The target is a bacterial protein phosphatase.

Target sequence: MNDAQVQLAFGAATDVGRVRQVNEDAYLVAPPVFVVADGMGGHDGGDVASRTVVEELEALGGSTHDAASGAAAVREALDRAQERVAAWSREHGGGRGRASYAGTTAVLALLVRGDDGPAWLVANLGDSRAYRLLDDRLEQVSVDHSLVQELVDAGTITPEQAAVHPERNVVTRAVGGTERGEVDFFLLPLPAGRLLLCSDGVNGMLDHATLQEVVAAVADPTDCAERVVAAAVEAGGEDNATAVVVDTTTA

Starting nanobody, numbered sequentially along its chain: QVQLVESGGGLVQAGGSLRLSCAASRRTFFLLPMAWFRQAPGKEREFVAKINVVGDSTTYGDSVKGRFTISRDNAEYLVYLQMDSLKPEDTAVYYCAAQKRSLRSDSPKDFAYWGQGTQVTVSS

Computed backbone of the complex, before any changes:
């Protein structure tokens, strides 16, 4: 196995946007783990949920994993987050309706040791996204846990129709509620290009071509994350917008 | 375009063993959960086994549990189906398949990509 030294450069940005009063997004930059969480729910439920996920995933900071132990650690962190969010909802809900509104997405990248060298373990629960820019092409790595993604997969609508669909904001899996959904995992052996993790306030405002142009144009990952979020706000800023950008080099 | 290519099928006596291989592209192998199905003549496709991308979660059909093992070879981008204690009832065309996302359902409808299949024949 080739365990060449991997160097990480990264940056993040978040903005409440032009419409929302509270930023319920959270992010983590704690090498080798990087996270975006998009909180949802009233009475501070979304803010609590997204922060809880980030807090539990922070335990992966500074750790060493292979793909299997990394996936187990991610599942365990999300299970702990689920228990804490459910407990918060019971304590602050009192009634059934309020308990059902505390939740969050989670999308993350964890650098792991693979059989063929280092790799990104990408995990997704919800409709926040992981992308990679490789060979001048931006590609979504994750698959959205959303109603419209299910319709696209079924062939009922096109991706273009999904972007403007009346129910485009319906999330089908998240942390919170009665149970969390099943986590999707993806592996990206290095070299994997530039990673972008973002909440739907980014891809809901920027079409794919525009996002690709911004991500490709800015060399510094912090400046890139700031430019992505600023572009989303300029395009309308209808939701909280968060981006984490990560580059790898071998030293 | 996803390509899945099965190999390793053949004729084997009851009680014997056989190992099937499914070759996938590097991208497919690391991004999509992969599974084996089988189809005997006149029957619907039956779920055999599934393995997730990280290799730490496997699922088996009731009729093969304890006799078949699914595994991954990350160096060669291969998914294997090791078939032991074979019975004439295991005679079928075996298909490699991949999902677009992790789904609990093991119905063929939840798999988007399919290989061409490899014949396994178990004689008495």
């Amino acid at each position: 196995m080739n365990d060449a030294q991997v160097q990480l450069a990264f940056g993040a940005a978040t903005d409440v946007g032009r419409v929302r009063q509270v930023n319920e997004d959270a992010y983590l930059v704690a090498p080798p783990v990087f996270v975006v969480a998009d909180g949802m729910g009233g009475h501070d439920g979304g803010d609590v949920a997204s922060r809880t996920v980030v807090e539990e995933l922070e335990a992966l900071g500074g750790s060493t994993h292979d793909a299997a132990s990394g996936a187990a650690a991610v599942r365990e962190a999300l299970d702990r987050a689920q228990e804490r969010v459910a407990a918060w909802s019971r304590e602050h809900g009192g009634g059934r309706g309020r308990a059902s509104y505390a939740g969050t997405t989670a999308v993350l990248a964890l650098l792991v040791r693979g059989d063929d060298g280092p790799a990104w373990l990408v995990a997704n629960l919800g409709d926040s996204r992981a992308y990679r820019l490789l060979d001048d092409r931006l590609e979504q790595v994750s698959v959205d846990h959303s109603l419209v993604q299910e319709l696209v997969d079924a062939g009922t609508i096109t991706p273009e129709q999904a972007a403007v669909h009346p129910e485009r904001n319906v999330v089908t899996r998240a942390v919170g509620g009665t149970e969390r959904g099943e986590v999707d995992f993806f592996l990206l052996p290095l070299p994997a290009g530039r990673l972008l993790l973002c909440s739907d306030g980014v891809n809901g405002m920027l079409d794919h071509a525009t996002l690709q142009e911004v991500v490709a144009a800015v060399a510094d990952p912090t400046d890139c994350a700031e430019r992505v979020v600023a572009a989303a706000v300029e395009a309308g800023g209808e939701d909280n917008a968060t981006a984490v950008v990560v580059d790898t080099t071998t030293a | 375009q996803v390509q899945l290519v099965e190999s390793g099928g053949g004729l084997v006596q009851a009680g014997g063993s056989l190992r099937l291989s499914c070759a996938a592209s590097r991208r497919t192998f690391f991004l999509l959960p992969m599974a084996w199905f089988r189809q005997a003549p006149g029957k619907e496709r039956e779920f055999v086994a599934k393995i997730n991308v990280v290799g730490d979660s496997t699922t088996y059909g009731d009729s093969v549990k304890g006799r078949f093992t699914i595994s991954r070879d990350n160096a060669e981008y291969l998914v294997y189906l090791q078939m032991d204690s074979l019975k004439p009832e295991d005679t079928a065309v075996y298909y490699c398949a991949a999902q677009k996302r992790s789904l609990r359902s093991d119905s063929p409808k939840d798999f988007a990509y399919w290989g061409q299949g490899t014949q396994v024949t178990v004689s008495s």

Every structure and binding effect described here is a computed prediction rather than a measurement.

## Mutant 1

Binder L31 packs against target F186, D56 forms a salt bridge with target R75, and R104 grazes target E182. Does L31->Q/D56->G/R104->N undermine the starting design's predicted binding?

Yes, severely, and no reliable pose emerges. Losing a hydrophobic contact and a charge pair together could explain this.

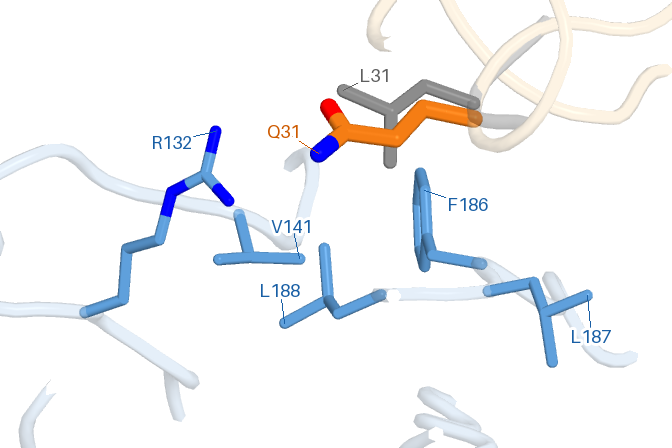
L31->Q near target F186 and L187, with the old side chain gray, the new one orange and target residues blue. Dashes in these pictures mark polar contacts in a single prediction; the discussion ignores those that don't recur across predictions.

## Mutant 2

Binder R26 rests on target P189, V54 sits against target A67, A71 and F185, and R104 brushes target E182. How does R26->I/V54->K/R104->Y rate for predicted binding?

Very harmful, most likely, with no convincing placement. Lysine brings a charge to a nonpolar patch, making it a plausible culprit among the three.

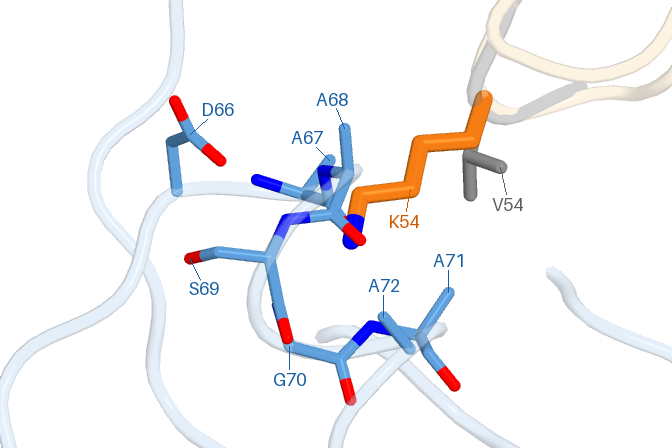
V54->K, laid onto the earlier pose, near target A67, A68 and A71.

## Mutant 3

Binder N52 scarcely reaches target R75. R101 hydrogen-bonds to the backbone of target D144 and pairs with D153, though near the like-charged R173. Is N52->I/R101->Q a predicted gain in affinity?

No, modelled affinity falls sharply and the pose is uncertain. Neutral glutamine cannot keep the salt bridge, which may matter more than easing repulsion.

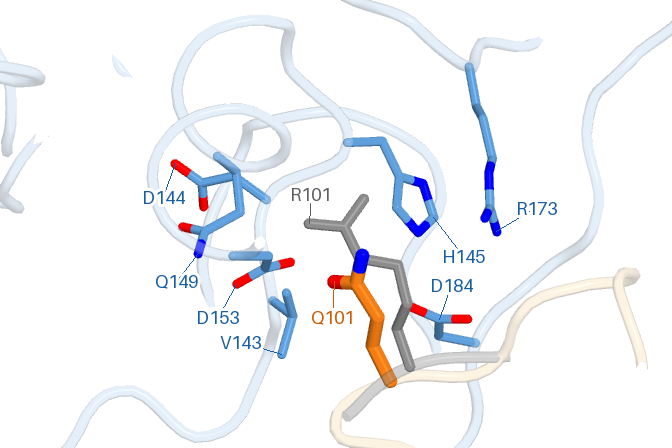
R101->Q, laid onto the earlier pose, near target D144, D153 and R173.

## Mutant 4

The backbone of binder S102 hydrogen-bonds to target R173 and D184, while R104 just meets target E182. Is S102->R/R104->N expected to bind less well than the starting design?

Yes, less well, and without a dependable pose. A long arginine may not fit where the backbone approaches the target so closely.

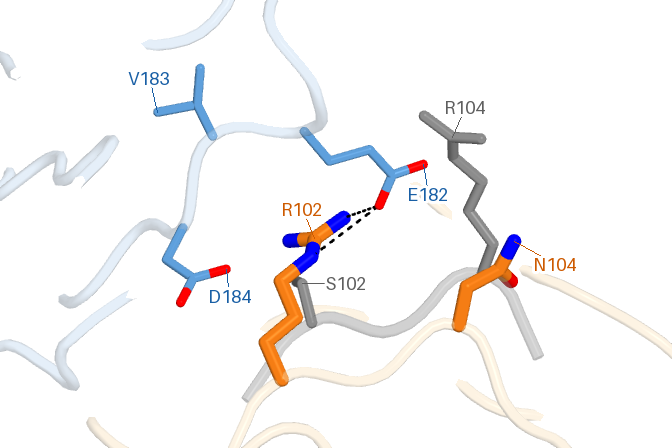
S102->R/R104->N near target E182, V183 and D184.

## Mutant 5

Binder R27 pairs with target E139 near the like-charged R132, N52 skims target R75, and S102 bonds through its backbone to target R173 and D184. Would R27->S/N52->G/S102->K raise or lower predicted binding?

Lower it greatly, most likely, with no settled placement. Crowding at 102 is again possible, as is the cost of losing R27's salt bridge.

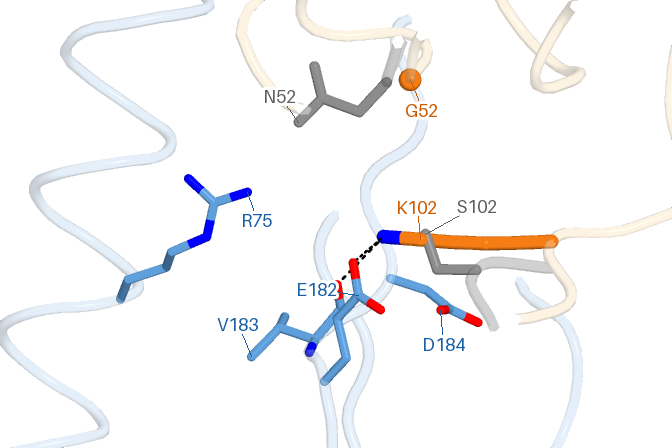
S102->K/N52->G near target R75, E182 and D184.

## Mutant 6

Binder N52 lies at the edge of target R75, and V54 packs against target A67, A71 and F185. Does N52->D/V54->L weaken the modelled binding?

Yes, greatly, and no pose is trustworthy. The contacts offer little explanation: aspartate could complement R75, and leucine stays hydrophobic, though its shape differs.

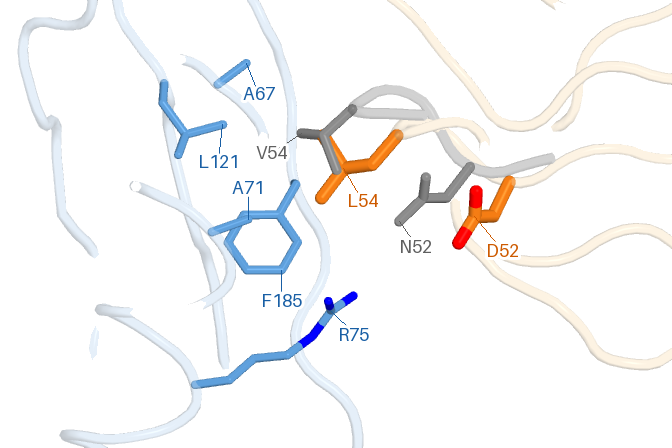
V54->L/N52->D near target A67, A71, R75 and F185.

## Mutant 7

Binder F30 lies against target L187 and P189 and makes a backbone-to-backbone hydrogen bond with L187. Binder S107 has no lasting contact. How does F30->G/S107->P rate for predicted binding?

Strongly harmful, most likely, leaving the pose unresolved. Glycine removes the packing side chain and may loosen the bonded backbone, while proline could distort CDR3.

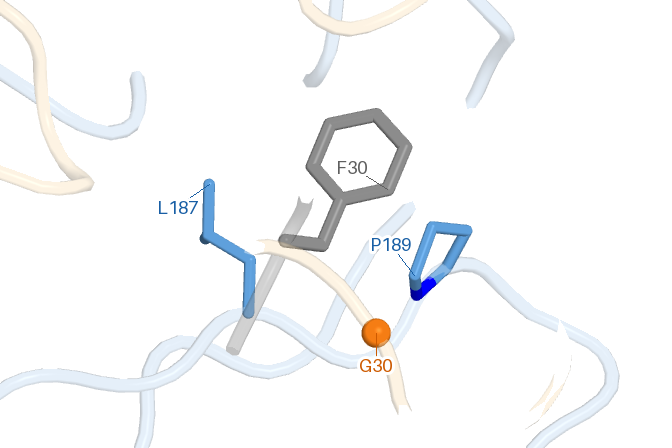
F30->G, laid onto the earlier pose, near target L187 and P189.

## Mutant 8

Binder P33 makes no steady contact, and L103 only brushes target R173 and E182. Is P33->I/L103->P a predicted gain in affinity?

Yes, a large one, and this becomes the best design so far. Neither new residue holds a contact. Elsewhere, binder V53 gains packing against target F185 and R104 gains a salt bridge with target E150, while R26 leaves target P189. Removing a proline from CDR1 and adding one to CDR3 may shape the loops more favorably.

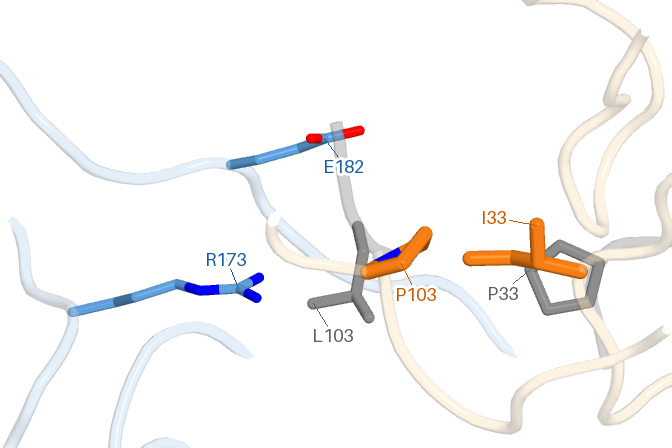
L103->P/P33->I, with target R173 and E182.

## Mutant 9

Binder I33 has no stable contact, and K100 lightly touches target V143 and F186. Is I33->P/K100->R expected to bind less well than the best design so far?

Yes, far less well. P33 makes no steady contact either, and R100 only grazes target D153. Binder S102 now packs and hydrogen-bonds with D153, and R101 moves away from target R173, but V53 loses target F185 and framework N74 loses its bond to target D115. The restored proline may undo a useful loop shape, though R100 could also be responsible.

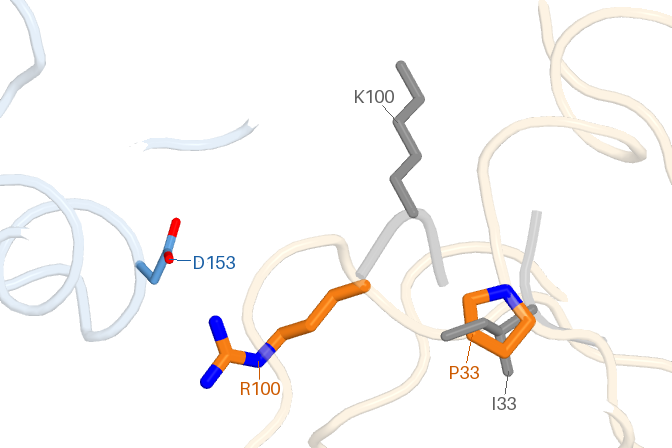
K100->R/I33->P with target D153, the old binder laid onto the new pose.

## Mutant 10

Binder L31 packs against target F186, and N52 barely reaches target R75. Would L31->G/N52->Q raise or lower predicted binding?

Lower it steeply, most likely, with no credible pose. Glycine leaves nothing to cover the aromatic ring, although the change at 52 may contribute.

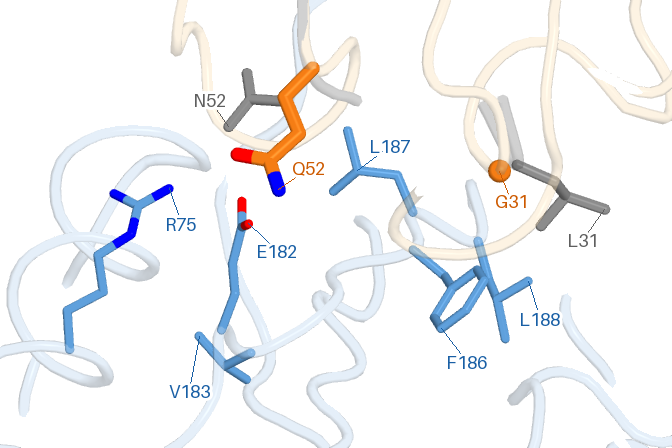
L31->G/N52->Q, laid onto the earlier pose, near target R75 and F186.

## Mutant 11

Binder R27 now sits near the like-charged target R137, L31 meets target F186, and V53 lies against target F185, F186 and L187. Does R27->E/L31->D/V53->I undermine the predicted binding of the best design so far?

Yes, severely, and no firm pose is found. Any relief of repulsion at 27 may be outweighed by putting a charge against F186 or extra bulk at 53.

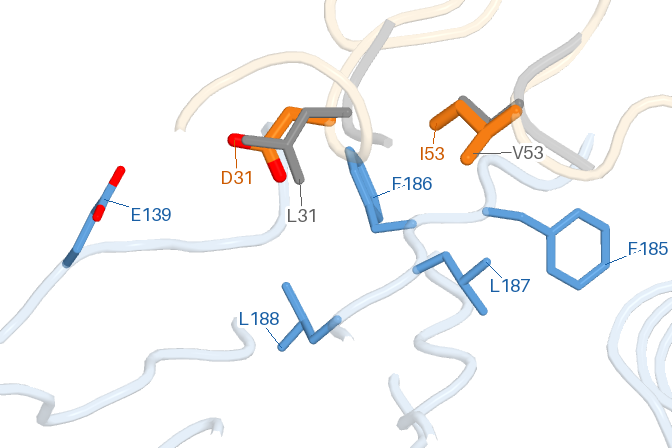
V53->I/L31->D near target F185, F186 and L187.

## Mutant 12

Binder R27 neighbors target R137, and V53 covers target F185 through L187. S102 keeps its backbone bonds to target R173 and D184, also hydrogen-bonding to E182 and D184 and packing against E182. How does R27->W/V53->E/S102->I rate for predicted binding?

Very harmful, most likely, with the placement in doubt. Glutamate suits a hydrophobic strand poorly, and isoleucine lacks serine's hydroxyl, so either could be responsible.

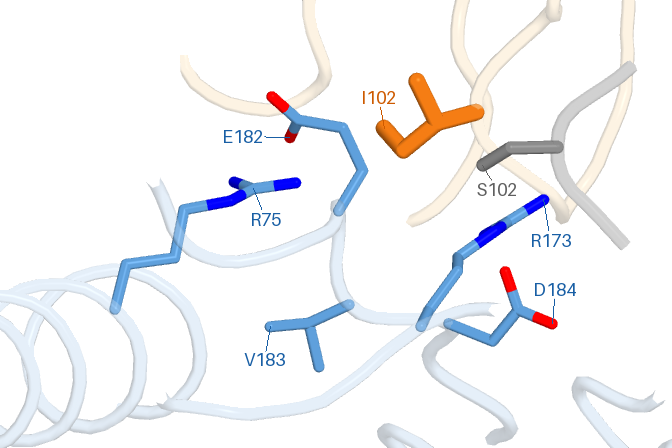
S102->I near target R173, E182 and D184.

## Mutant 13

Binder F30 holds target L187 and P189. R101 rests on target V143 and, despite nearby R173, forms salt bridges with E150 and D153. Is F30->I/R101->I a predicted gain in affinity?

No, computed affinity drops heavily, and no reliable pose remains. Isoleucine at 101 cannot pair with either acid, a likely cost whatever happens at 30.

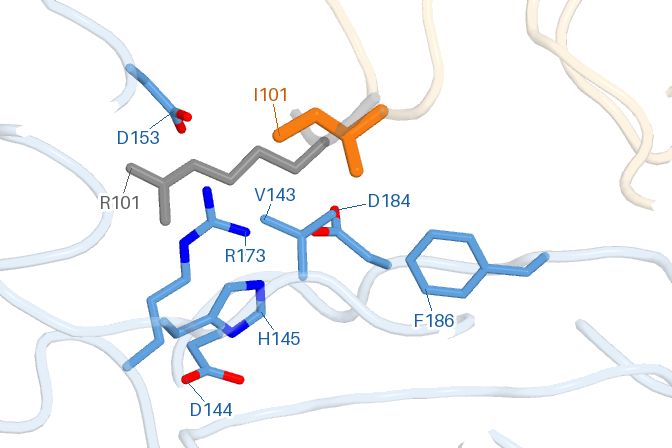
R101->I near target V143, D153 and R173.

## Mutant 14

Binder F30 packs against target L187 and P189, V54 touches target A67, A68, A71 and F185, and R104 pairs with target E150. Is F30->L/V54->I/R104->N expected to bind less well than the best design so far?

No, it is predicted to bind better and is carried forward. L30 keeps the packing and the backbone bond to target L187. I54 adds L187 to valine's contacts, and N104 hydrogen-bonds to target E150 and R173, although binder N74 loses its bond to target D115.

Isoleucine may fill the patch better while keeping valine's branching near the backbone, and neutral asparagine can engage both an acid and a base. No change can be credited alone, but N104's presence here suggests its companions caused the losses in mutants 1 and 4.

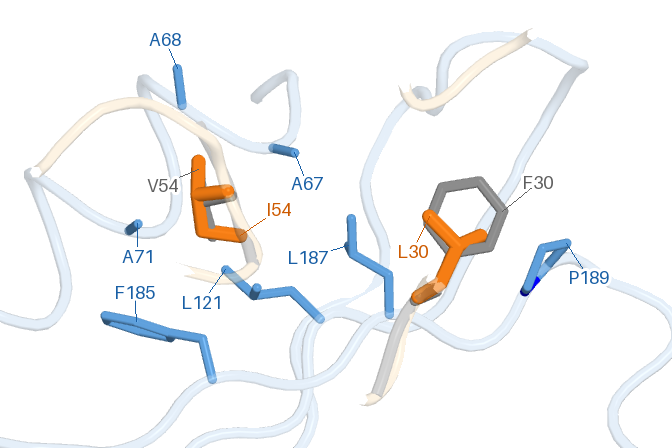
V54->I/F30->L near target A67, A71, F185, L187 and P189.

## Mutant 15

Binder L30 lies against target L187 and P189, while R101 rests on target V143 and pairs with D153. Would L30->F/R101->M raise or lower predicted binding?

Lower it sharply, most likely, with no convincing pose. Earlier designs accommodate F30, so suspicion falls on methionine, which is long like arginine but uncharged.

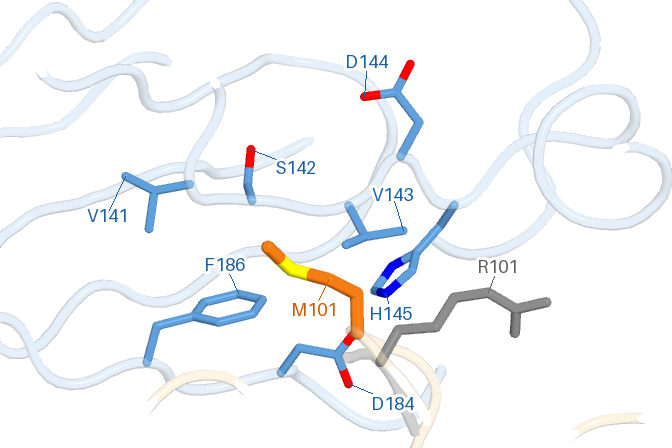
R101->M, laid onto the earlier pose, near target V143 and D144.

## Mutant 16

Binder L31 meets target F186, M34 has no steady contact, and I54 spans target A67, A68, A71, F185 and L187. Does L31->F/M34->I/I54->G weaken the modelled binding?

Yes, greatly, and the pose becomes uncertain. Glycine would leave a broad hydrophobic patch unfilled, though the other changes may share the blame.

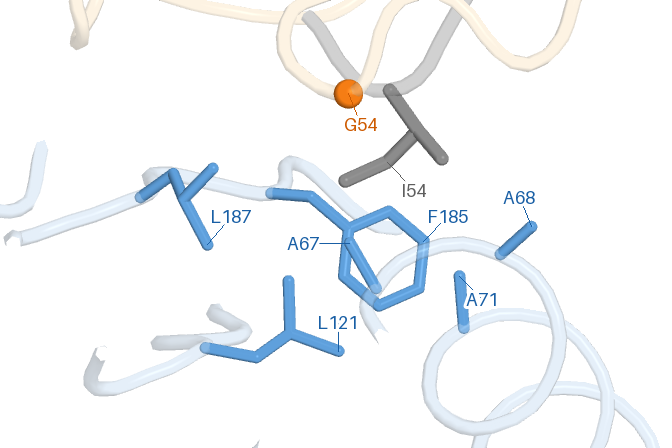
I54->G near target A67, A71, F185 and L187.

## Mutant 17

Binder S102 hydrogen-bonds with target R173, E182 and D184, and P103 makes no lasting contact. How does S102->P/P103->S rate for predicted binding?

Very harmful, most likely. The pose shifts, with P102 against target V143, D184 and F186, and S103 grazing target D153. Binder L30 loses its packing and backbone bond with target L187, and L31 leaves target F186. Proline has neither a backbone NH nor a hydroxyl, so moving it to 102 may dismantle an anchor that also positions CDR1.

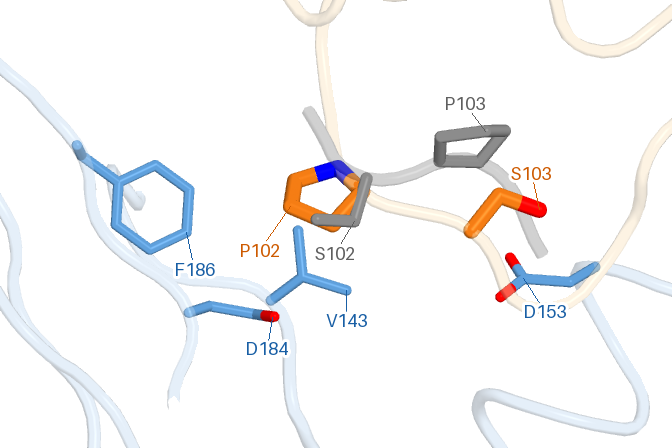
S102->P/P103->S near target V143, D153, D184 and F186, the old binder laid onto the new pose.

## What this target wants

The best design overall is mutant 14, carrying F30->L/P33->I/V54->I/L103->P/R104->N. It is predicted to bind far better than the start, with a confidently modelled interface.

Final sequence: QVQLVESGGGLVQAGGSLRLSCAASRRTFLLLIMAWFRQAPGKEREFVAKINVIGDSTTYGDSVKGRFTISRDNAEYLVYLQMDSLKPEDTAVYYCAAQKRSPNSDSPKDFAYWGQGTQVTVSS

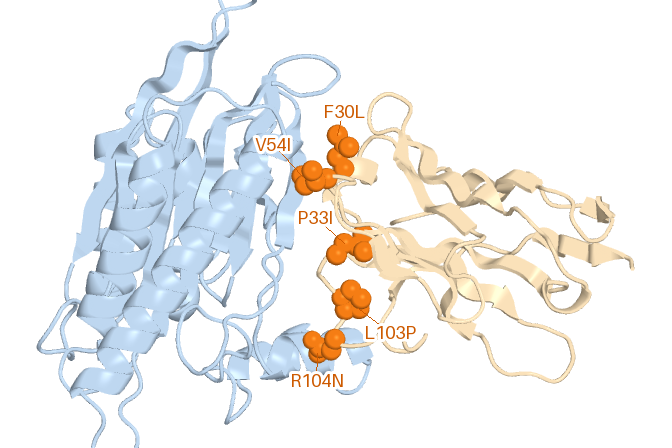
The final complex, with the target pale blue, the binder pale orange and the changed side chains as orange spheres.

The predictions favor hydrophobic side chains along target F185 to P189: binder L30 with its backbone bond to target L187, L31 against target F186, V53 across the strand, and I54 reaching onto the target's helical alanines. Binder D56 supplies a negative charge for target R75.

In CDR3, they favor K100 against target V143, a positive R101 for target D153, a small hydrogen-bonding S102 at target R173, E182 and D184, and a polar N104 for target E150 and R173. Binder I33 and P103 are favored together, probably for loop shape.

They disfavor mutants with charges or glycine at the hydrophobic positions, a neutral residue at 101, or bulk or proline at 102. Every mutant replacing N52 also fares much worse, despite its light contact. Because all changes come in combinations, these preferences at single positions remain inferences.